The target, a Lon N-terminal domain-containing protein from Colwelliaceae: MKNLNVTLPIFPLPVFLLPGGVTKLRIFEPRYLKMVSTASSGQGFVLWLQDKNIIANESSTSMPWGSWVDIINFDQGDDGILEIDVKCKSLVVIKSIAHDENNLHFGDVSCIAHWSEIHVDMAKGKLSTSLASVFAENERLDDLYPTKGLNDSHWVLARWLEILPIELNVKNAFVVSYSFKEAKAFVESVILE

The starting binder, a nanobody (VHH): QLQLVESGGGLVQAGGSMRLSCAASGTDLPFYVGWHRQAPGKQRELVARITSGRIYYDDSVKGRFTISRDNTKNTVYLQMNSLKVEDTAVYYCAALPLQLFGVGSPELYWGQGTQVTVSS

Predicted structure:
């Protein structure tokens, strides 16, 4: 099937972010400051998940992937460094990567679906109630999500995978569309056992 | 930066009780807090852990040890009852914070340890 390609700026970082996820980034390099000024009025940019255990094999076993994000807030840290909040609207596969004159990555990307399973109501589940407690105890995280999908299985599992202190190469296994059951079992083993 | 300080260790007779404390400073208590122990000549092993209200115990201590959390004192406790000579070890508090904002690899933080000696 033909996929629509979009050319976007690409920001390589060791950051795992799934659709609906929001995180804070600190931007201090001139090339990325320029990217942010352009992306804020345009189509956003791609967070390309980078970790030493992942990068070495991406071109040989599977296409590299990233999180297509929009900038949803700007702030300045106490040290004067730009902070942005970014929200993932889609996962993408990265089909090509190039650099501009400032060594900023650009590339053609195509949207890919995440988990294909039917969304299940989780409002009474222990995963949802435990996640609600994390938000209640962490104001900076809570403020990123004025609306929370605590009744939605996909939203709850995605948020857990993002914040759990797990190696990125393990989290990377839960990007593929058929990994929902494995992701649920994994998160349950960490949170409920 | 997160720092963990254990206290409450010492010498106790077999069958006795003791309570260990792990006080956190620098930040609030992390999501994951656990007690590990290392007996002489042995590998460090997980004894008990607590996350968002879920608790795990190693089989060797089930029914005898109780882990609990007091967020107002920023402290995790290990209540140890019916102590056995086999419980003699250095007990370490460990913590694993959540990665709320896309930080890199997970980082386990350790206290300095407190000695527990159970005499027969």
């Amino acid at each position: 099937m033909k996929n629509l390609n979009v050319t976007l700026p690409i920001f390589p970082l060791p950051v795992f972010l799934l659709p609906g996820g929001v995180t804070k980034l600190r931007i201090f390099e001139p090339r990325y400051l320029k990217m942010v000024s352009t992306a804020s009025s345009g189509q956003g940019f791609v967070l390309w998940l980078q970790d030493k255990n992942i990068i070495a094999n991406e071109s040989s076993t599977s296409m590299p992937w990233g999180s297509w994000v929009d900038i949803i807030n700007f702030d300045q840290g106490d040290d004067g460094i730009l902070e942005i909040d970014v929200k993932c609207k889609s996962l993408v596969v990265i089909k090509s990567i190039a650099h501009d004159e400032n060594n900023l990555h650009f590339g053609d990307v195509s949207c890919i679906a995440h988990w294909s399973e039917i969304h299940v109501d989780m409002a009474k589940g222990k995963l949802s109630t435990s996640l609600a407690s994390v938000f209640a105890e962490n104001e900076r995280l809570d403020d990123l999500y004025p609306t929370k999908g605590l009744n939605d299985s996909h939203w709850v599992l995605a948020r857990w995978l993002e914040i759990l202190p797990i190696e990125l190469n393990v989290k990377n296994a839960f990007v593929v569309s058929y990994s929902f059951k494995e992701a649920k079992a994994f998160v349950e083993s960490v949170i409920l056992e | 930066q997160l720092q963990l300080v254990e206290s409450g260790g010492g010498l106790v007779q077999a069958g006795g009780s003791m309570r260990l404390s792990c006080a956190a400073s620098g930040t609030d208590l992390p999501f994951y807090v656990g007690w590990h122990r290392q007996a002489p000549g042995k590998q460090r092993e997980l004894v008990a852990r607590i996350t968002s209200g879920r608790i795990y115990y190693d089989d060797s201590v089930k029914g005898r040890f109780t882990i609990s959390r007091d967020n107002t004192k920023n402290t995790v406790y290990l209540q140890m009852n019916s102590l056995k000579v086999e419980d003699t070890a250095v007990y370490y508090c460990a913590a694993l914070p959540l990665q709320l904002f896309g930080v890199g690899s997970p980082e386990l933080y350790w206290g300095q340890g407190t000695q527990v000696t159970v005499s027969s």

The modelled site centred on target residues I163 to E167, mostly loop, flanked by helices carrying V134, L141, L144 and I191. The binder covered it chiefly with CDR3, while CDR1 and CDR2 reached the target's C-terminal end. Numbering is sequential along each chain and follows no antibody scheme.

All structures and binding effects described here were computed, not measured. Each round mutated the incumbent, the best design up to that point, and was judged against it.

## Round 1: L98F

Binder residue L98, in CDR3, rested against target V134, I163 and L164. The predicted binding call for L98F was a loss. The variant could not be placed reliably on the target, so no contacts explained the result. The starting design remained the incumbent.

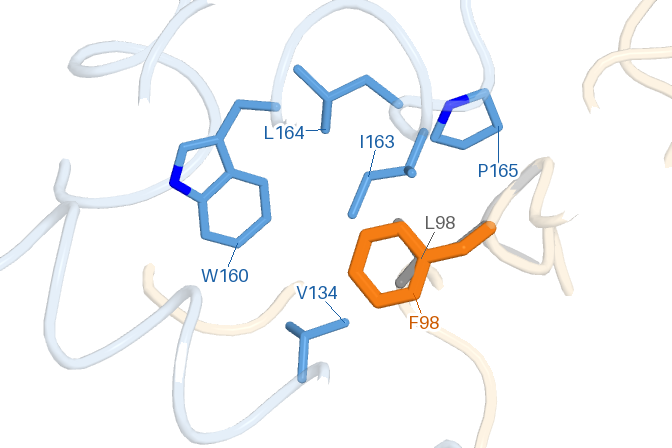
L98F near target V134, I163 and L164, with the old side chain gray, the new one orange and target residues blue. Each close-up shows one of several predicted models, with close polar atoms joined by dashes; only those that persist from model to model count as bonds in the text.

## Round 2: F101V

F101V removed a CDR3 ring that lay among target K24, R140, L141 and L144. The binder's modelled grip was thereby loosened, and the mutation was dropped. No dependable pose emerged, but valine was plausibly too short to reach both the leucines and the hydrocarbon stems of the basic residues.

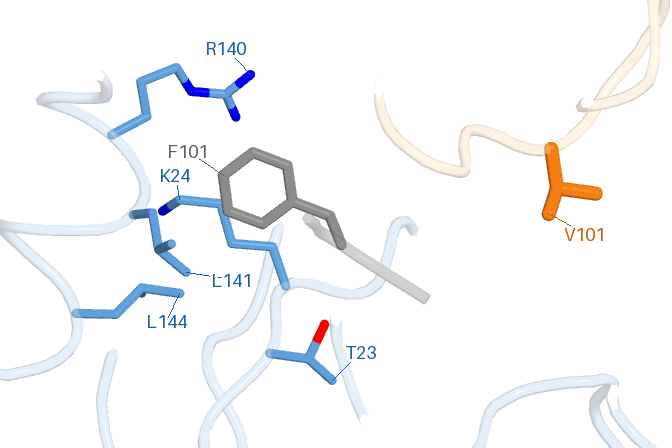
F101V laid onto the earlier design's pose, beside target K24, R140, L141 and L144.

## Round 3: G102Y

G102, in CDR3, only grazed target P14, V15 and T23. With G102Y, the binder was expected to bind less avidly, and glycine stayed. The variant's position was uncertain. Tyrosine may have lacked room, or the loop may have needed a backbone turn that glycine makes easily.

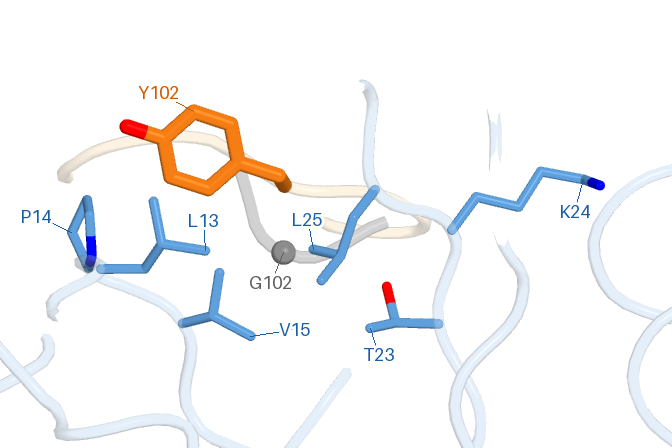
G102Y with target P14, V15 and T23.

## Round 4: Y56F and L98W

Y56, in CDR2, had no consistent contact with the target, whereas L98 touched target V134, I163 and L164. The computed call for Y56F with L98W was a loss, and neither was kept. There was no trustworthy pose to inspect. Tryptophan's bulk at the interface was the likelier cause, though the pairing left that open.

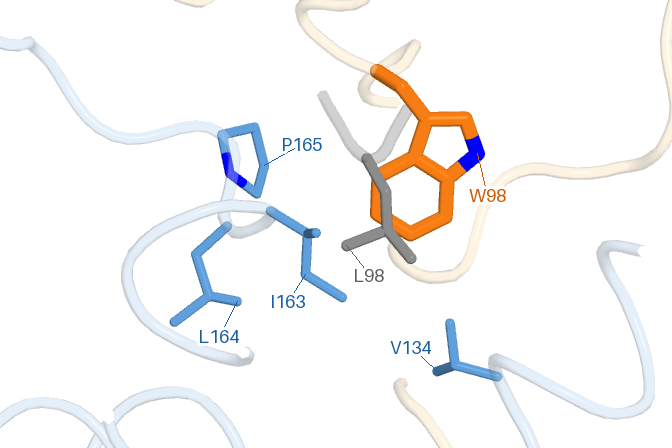
L98W laid onto the earlier design's pose, near target V134, I163 and L164.

## Round 5: S105E

S105E replaced a CDR3 serine that just brushed target E167. The binder's predicted grip tightened, and this variant became the incumbent.

The glutamate lay against target E167 and L168 and hydrogen-bonded to the L168 backbone, while binder F31 gained contact with target P165. A longer side chain able to accept a hydrogen bond probably outweighed the cost of sitting near the negative charge of target D51.

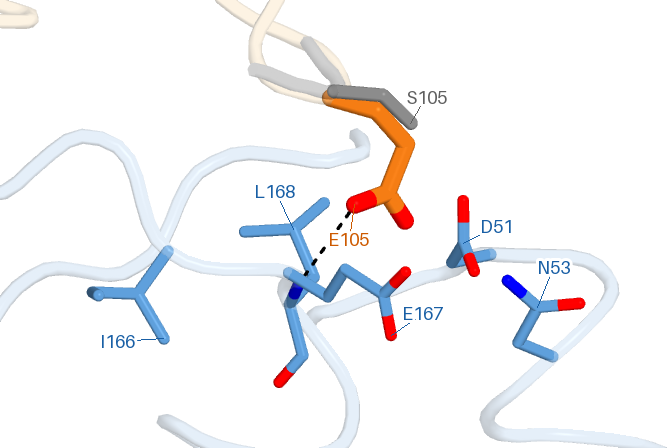
S105E with target D51, E167 and L168.

## Round 6: L98F

L98F was tried again, now alongside E105, with the leucine still touching target V134, I163 and L164. The binder was predicted to bind much as before, so the incumbent kept L98.

The ring met target V134, W160 and I163. Binder G102 gained a backbone hydrogen bond with target F16, but binder F101 lost target L141, changes that may have cancelled out. Comparison with round 1 showed that a mutation's effect can depend on its background.

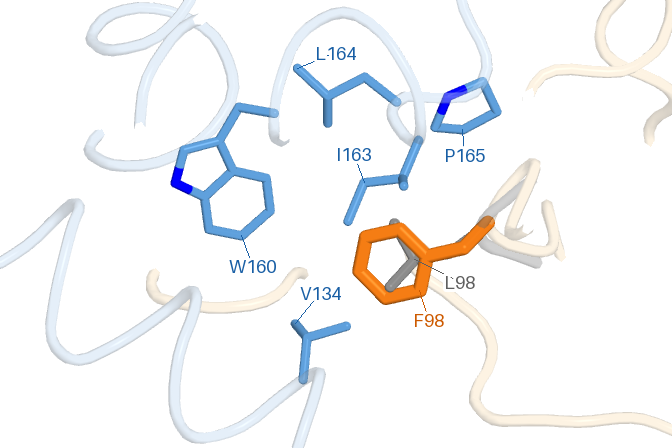
L98F with target V134, W160 and I163.

## Round 7: Q99V

Q99, in CDR3, made a backbone-to-backbone hydrogen bond with target I163, leaned on I163 and P165, and hydrogen-bonded to K171. The modelled call for Q99V was a loss, leaving the incumbent unchanged. Valine preserved everything except the bond to K171, suggesting that a short, nonpolar side chain served this partly polar spot less well.

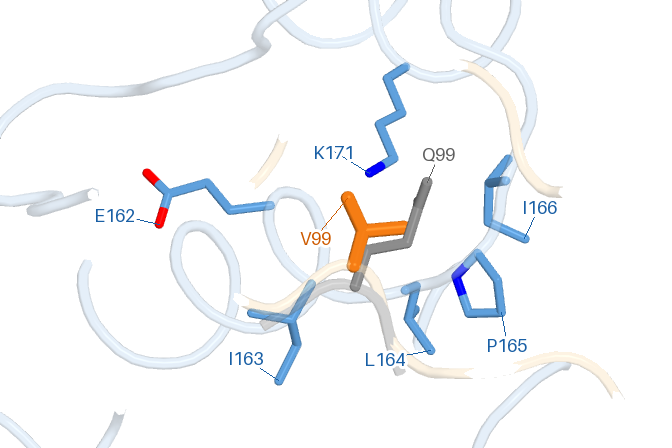
Q99V with target I163, P165 and K171.

## Round 8: L29F and G104D

The binder was altered by L29F in CDR1 and G104D in CDR3. L29 had touched target E137, and G104 had shared a backbone hydrogen bond with target P14. The computed grip loosened greatly, and both were discarded.

No reliable complex was obtained. Aspartate may have disrupted the close backbone approach that glycine allowed, but neither mutation was tested alone.

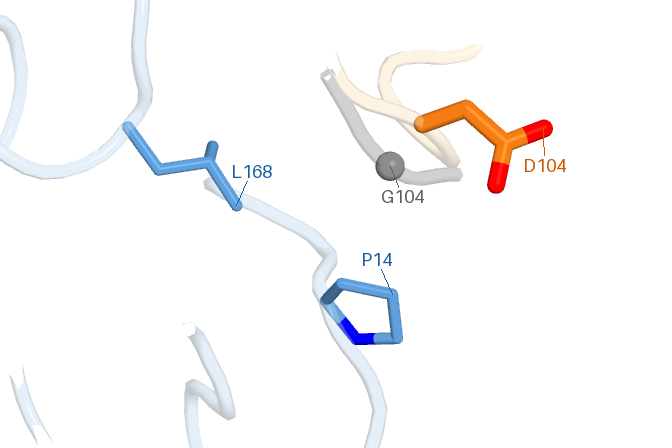
G104D with target P14 and L168.

## Round 9: E105P

Binder E105 touched target E167 and L168 and bonded to the L168 backbone. With E105P, the binder was expected to bind far less avidly, and E105 was retained. The variant found no convincing placement. Proline's side chain cannot make that hydrogen bond, and its ring may also have distorted the loop.

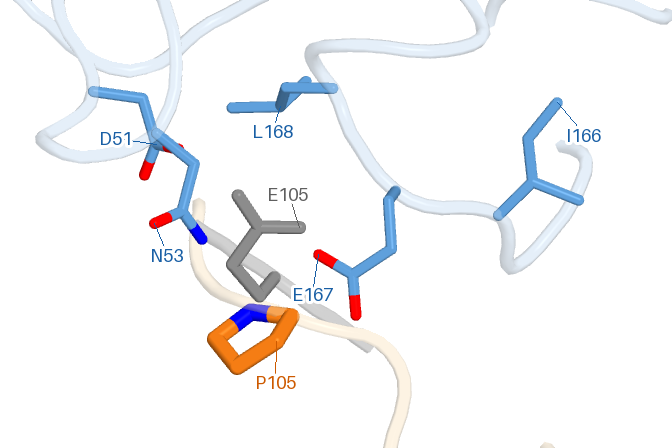
E105P with target D51, E167 and L168.

## Round 10: E105Y

E105Y exchanged the same glutamate, anchored at target L168 and close to D51, for an uncharged aromatic residue. The predicted call was a loss, and the incumbent stood.

Tyrosine touched target P14, K52 and L168 and hydrogen-bonded to the K52 backbone instead. Those contacts and the removal of a like-charge pairing apparently did not repay the lost bond to L168.

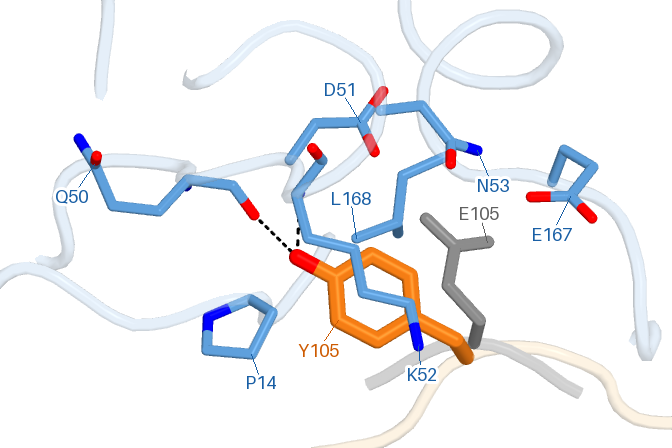
E105Y with target P14, D51, K52 and L168.

## Round 11: F101L

F101L put an aliphatic side chain where the ring had met target K24, R140, L141 and L144. The modelled grip slackened, so F101 stayed.

Leucine lost that packing, although its backbone hydrogen-bonded to target T23 and binder R54 gained a bond to the backbone of target E193. Hydrophobicity alone seemed insufficient without phenylalanine's reach and flat face.

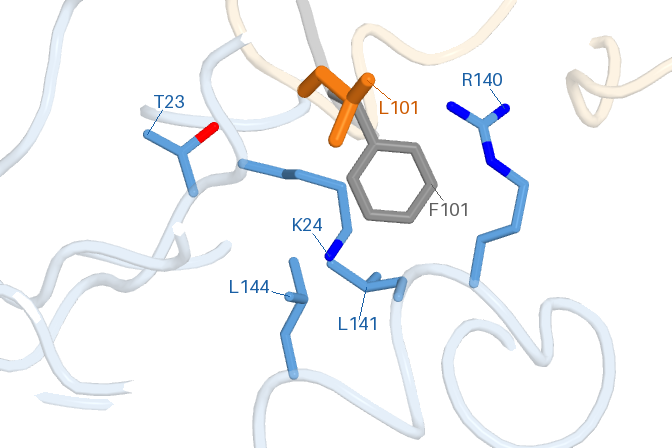
F101L with target T23, K24, R140, L141 and L144.

## Round 12: T51K and Q99R

T51, in CDR2, scarcely reached target V190, while Q99 engaged target I163, P165 and K171. With T51K and Q99R, the binder was predicted to bind more avidly, and both entered the incumbent.

K51 still only skimmed V190. R99 kept the backbone bond to I163 and the contacts with I163 and P165, but not the bond to K171. Binder S52 newly touched target I191. These small shifts did not clearly explain the gain, and neither mutation could be credited alone.

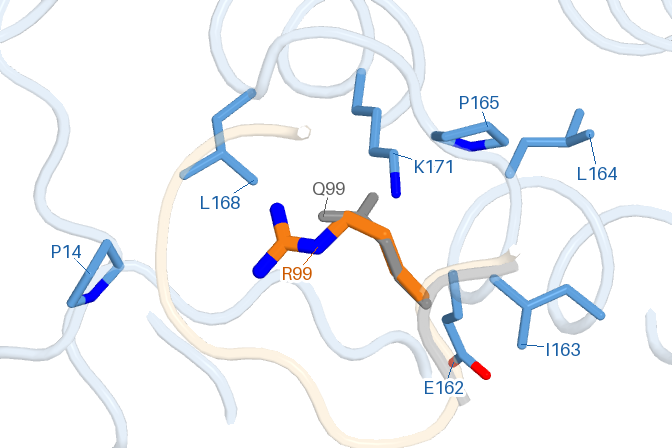
Q99R with target E162, I163, P165 and K171.

## Round 13: L98I

L98I replaced the leucine lying against target V134, I163 and L164 with its isomer. The computed call was a large loss, and L98 was kept. No pose could be trusted. Since size was unchanged, shape was the probable cause: isoleucine branches right beside the backbone, whereas leucine and phenylalanine branch one carbon farther out.

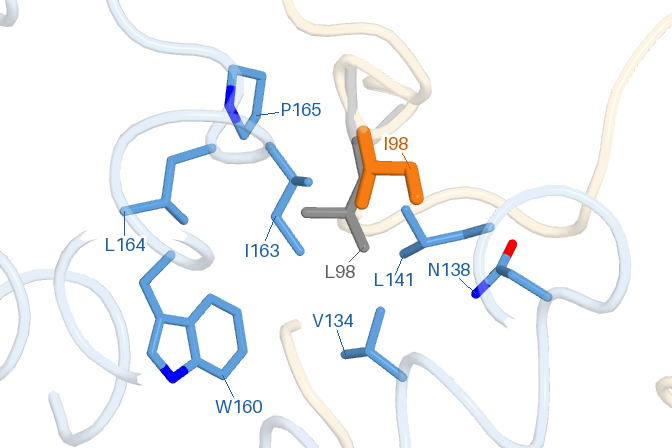
L98I with target V134, I163 and L164.

## Round 14: P106K

P106K removed a CDR3 proline that lay along target P165, I166 and E167. The predicted grip weakened sharply, and the mutation was rejected. The complex was too uncertain to read. Lysine might seem a good partner for E167, but proline's compact shape and its restraint on the loop presumably mattered more.

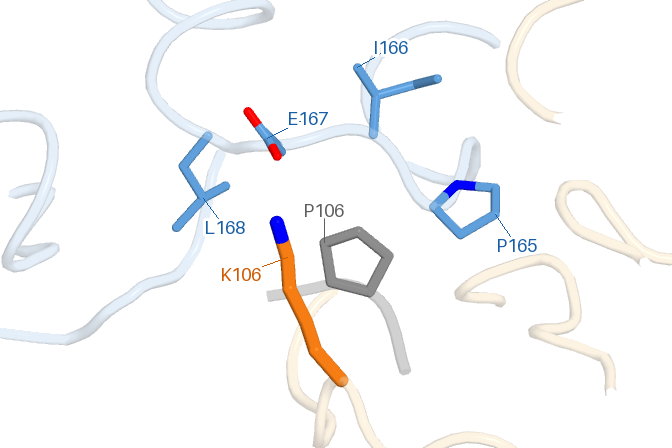
P106K with target P165, I166 and E167.

## Round 15: E105Y

E105Y was repeated on the incumbent carrying K51 and R99, where E105 still touched target L168 and bonded to its backbone. The binder was expected to bind far less avidly, so glutamate remained.

Tyrosine made only glancing contact with target P165. Binder R99 lost P165 and sat near the like-charged target K171, binder V103 lost target V15, and binder G104 lost its bond to target P14. The mutation appeared to unseat neighbouring parts of CDR3.

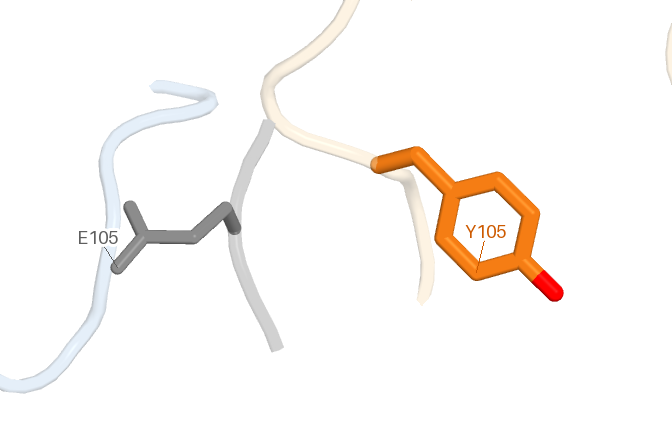
E105Y, with the old binder laid onto the new pose and no target residue near enough to draw.

## Round 16: F101H

F101H placed a smaller, polar ring where phenylalanine touched target K24, R140, L141 and L144. The modelled call was a heavy loss, and the incumbent held. The variant had no credible pose. Taken with valine and leucine, histidine suggested that this position needed a ring both large and nonpolar.

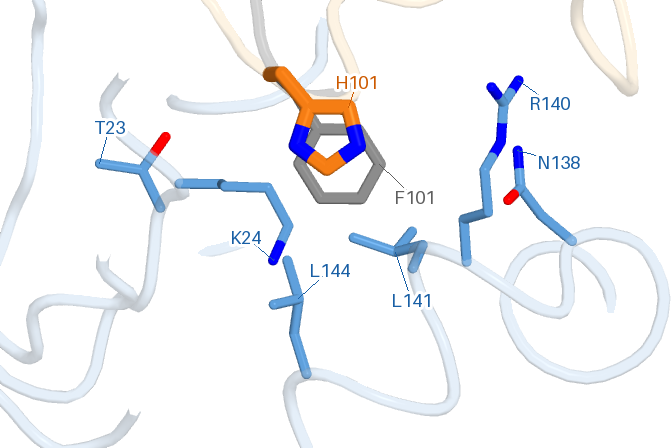
F101H with target K24, R140, L141 and L144.

## Round 17: F31W

F31W enlarged a CDR1 ring that rested on target L164, P165, V190 and I191. The computed grip was thereby tightened, and the mutation was carried forward.

Tryptophan kept those contacts except V190. Hydrogen bonds appeared from binder K51 to the backbone of target V190, from the F101 backbone to target T23, and between the backbones of G102 and target F16. Meanwhile, binder S52, R54 and L100 lost contact with target I191, E193 and I163, respectively. The larger ring may have helped by reseating the binder slightly.

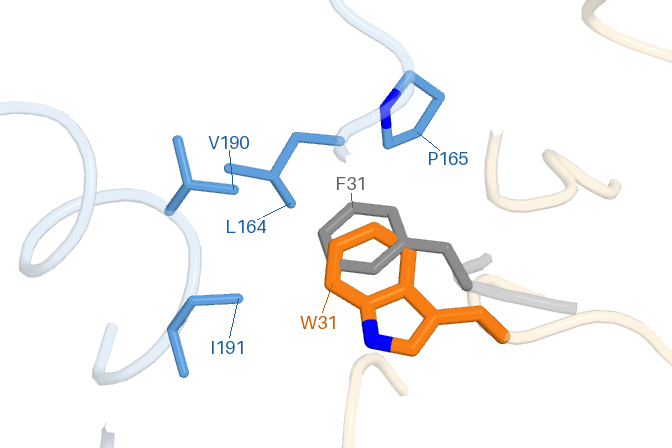
F31W with target L164, P165, V190 and I191.

## The final design

The best design combined F31W, T51K, Q99R and S105E. It was predicted to bind far better than the start, with moderate confidence in its modelled interface.

Its sequence: QLQLVESGGGLVQAGGSMRLSCAASGTDLPWYVGWHRQAPGKQRELVARIKSGRIYYDDSVKGRFTISRDNTKNTVYLQMNSLKVEDTAVYYCAALPLRLFGVGEPELYWGQGTQVTVSS

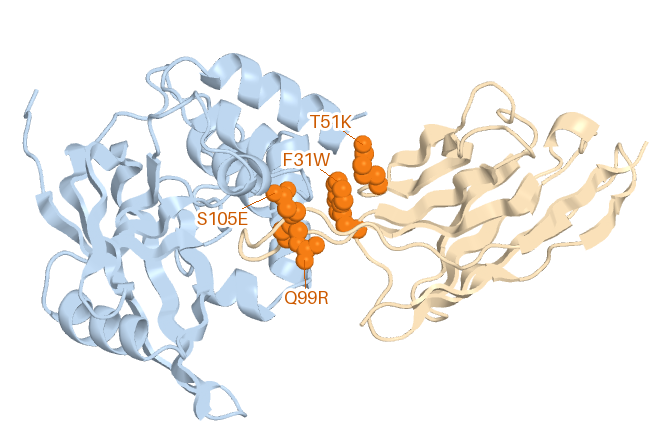
The whole final complex, with the target pale blue, the binder pale orange and side chains that differ from the start as orange spheres.

## What the target wants from a binder

The predictions favored an interface carried by CDR3, with closely fitted hydrophobic side chains: leucine at 98 against target V134, I163 and L164, phenylalanine at 101 against target K24, R140 and L144, and proline at 106 along target P165 to E167. In CDR1, they preferred tryptophan at 31 over target L164, P165 and I191.

Around this core, they favored hydrogen bonds to the target's backbone, with glutamate at 105 reaching L168 and glycines at 102 and 104 pairing with F16 and P14. Lysine at 51 and arginine at 99, bonded in the final model to target V190 and I163, were supported only as a pair.

They argued against branching next to the backbone at 98 or 99, smaller or polar residues at 101, tyrosine at 102, proline or tyrosine at 105, and lysine at 106. Phenylalanine at 98 was neutral at best, while L98W and G104D were disfavored in the combinations tried.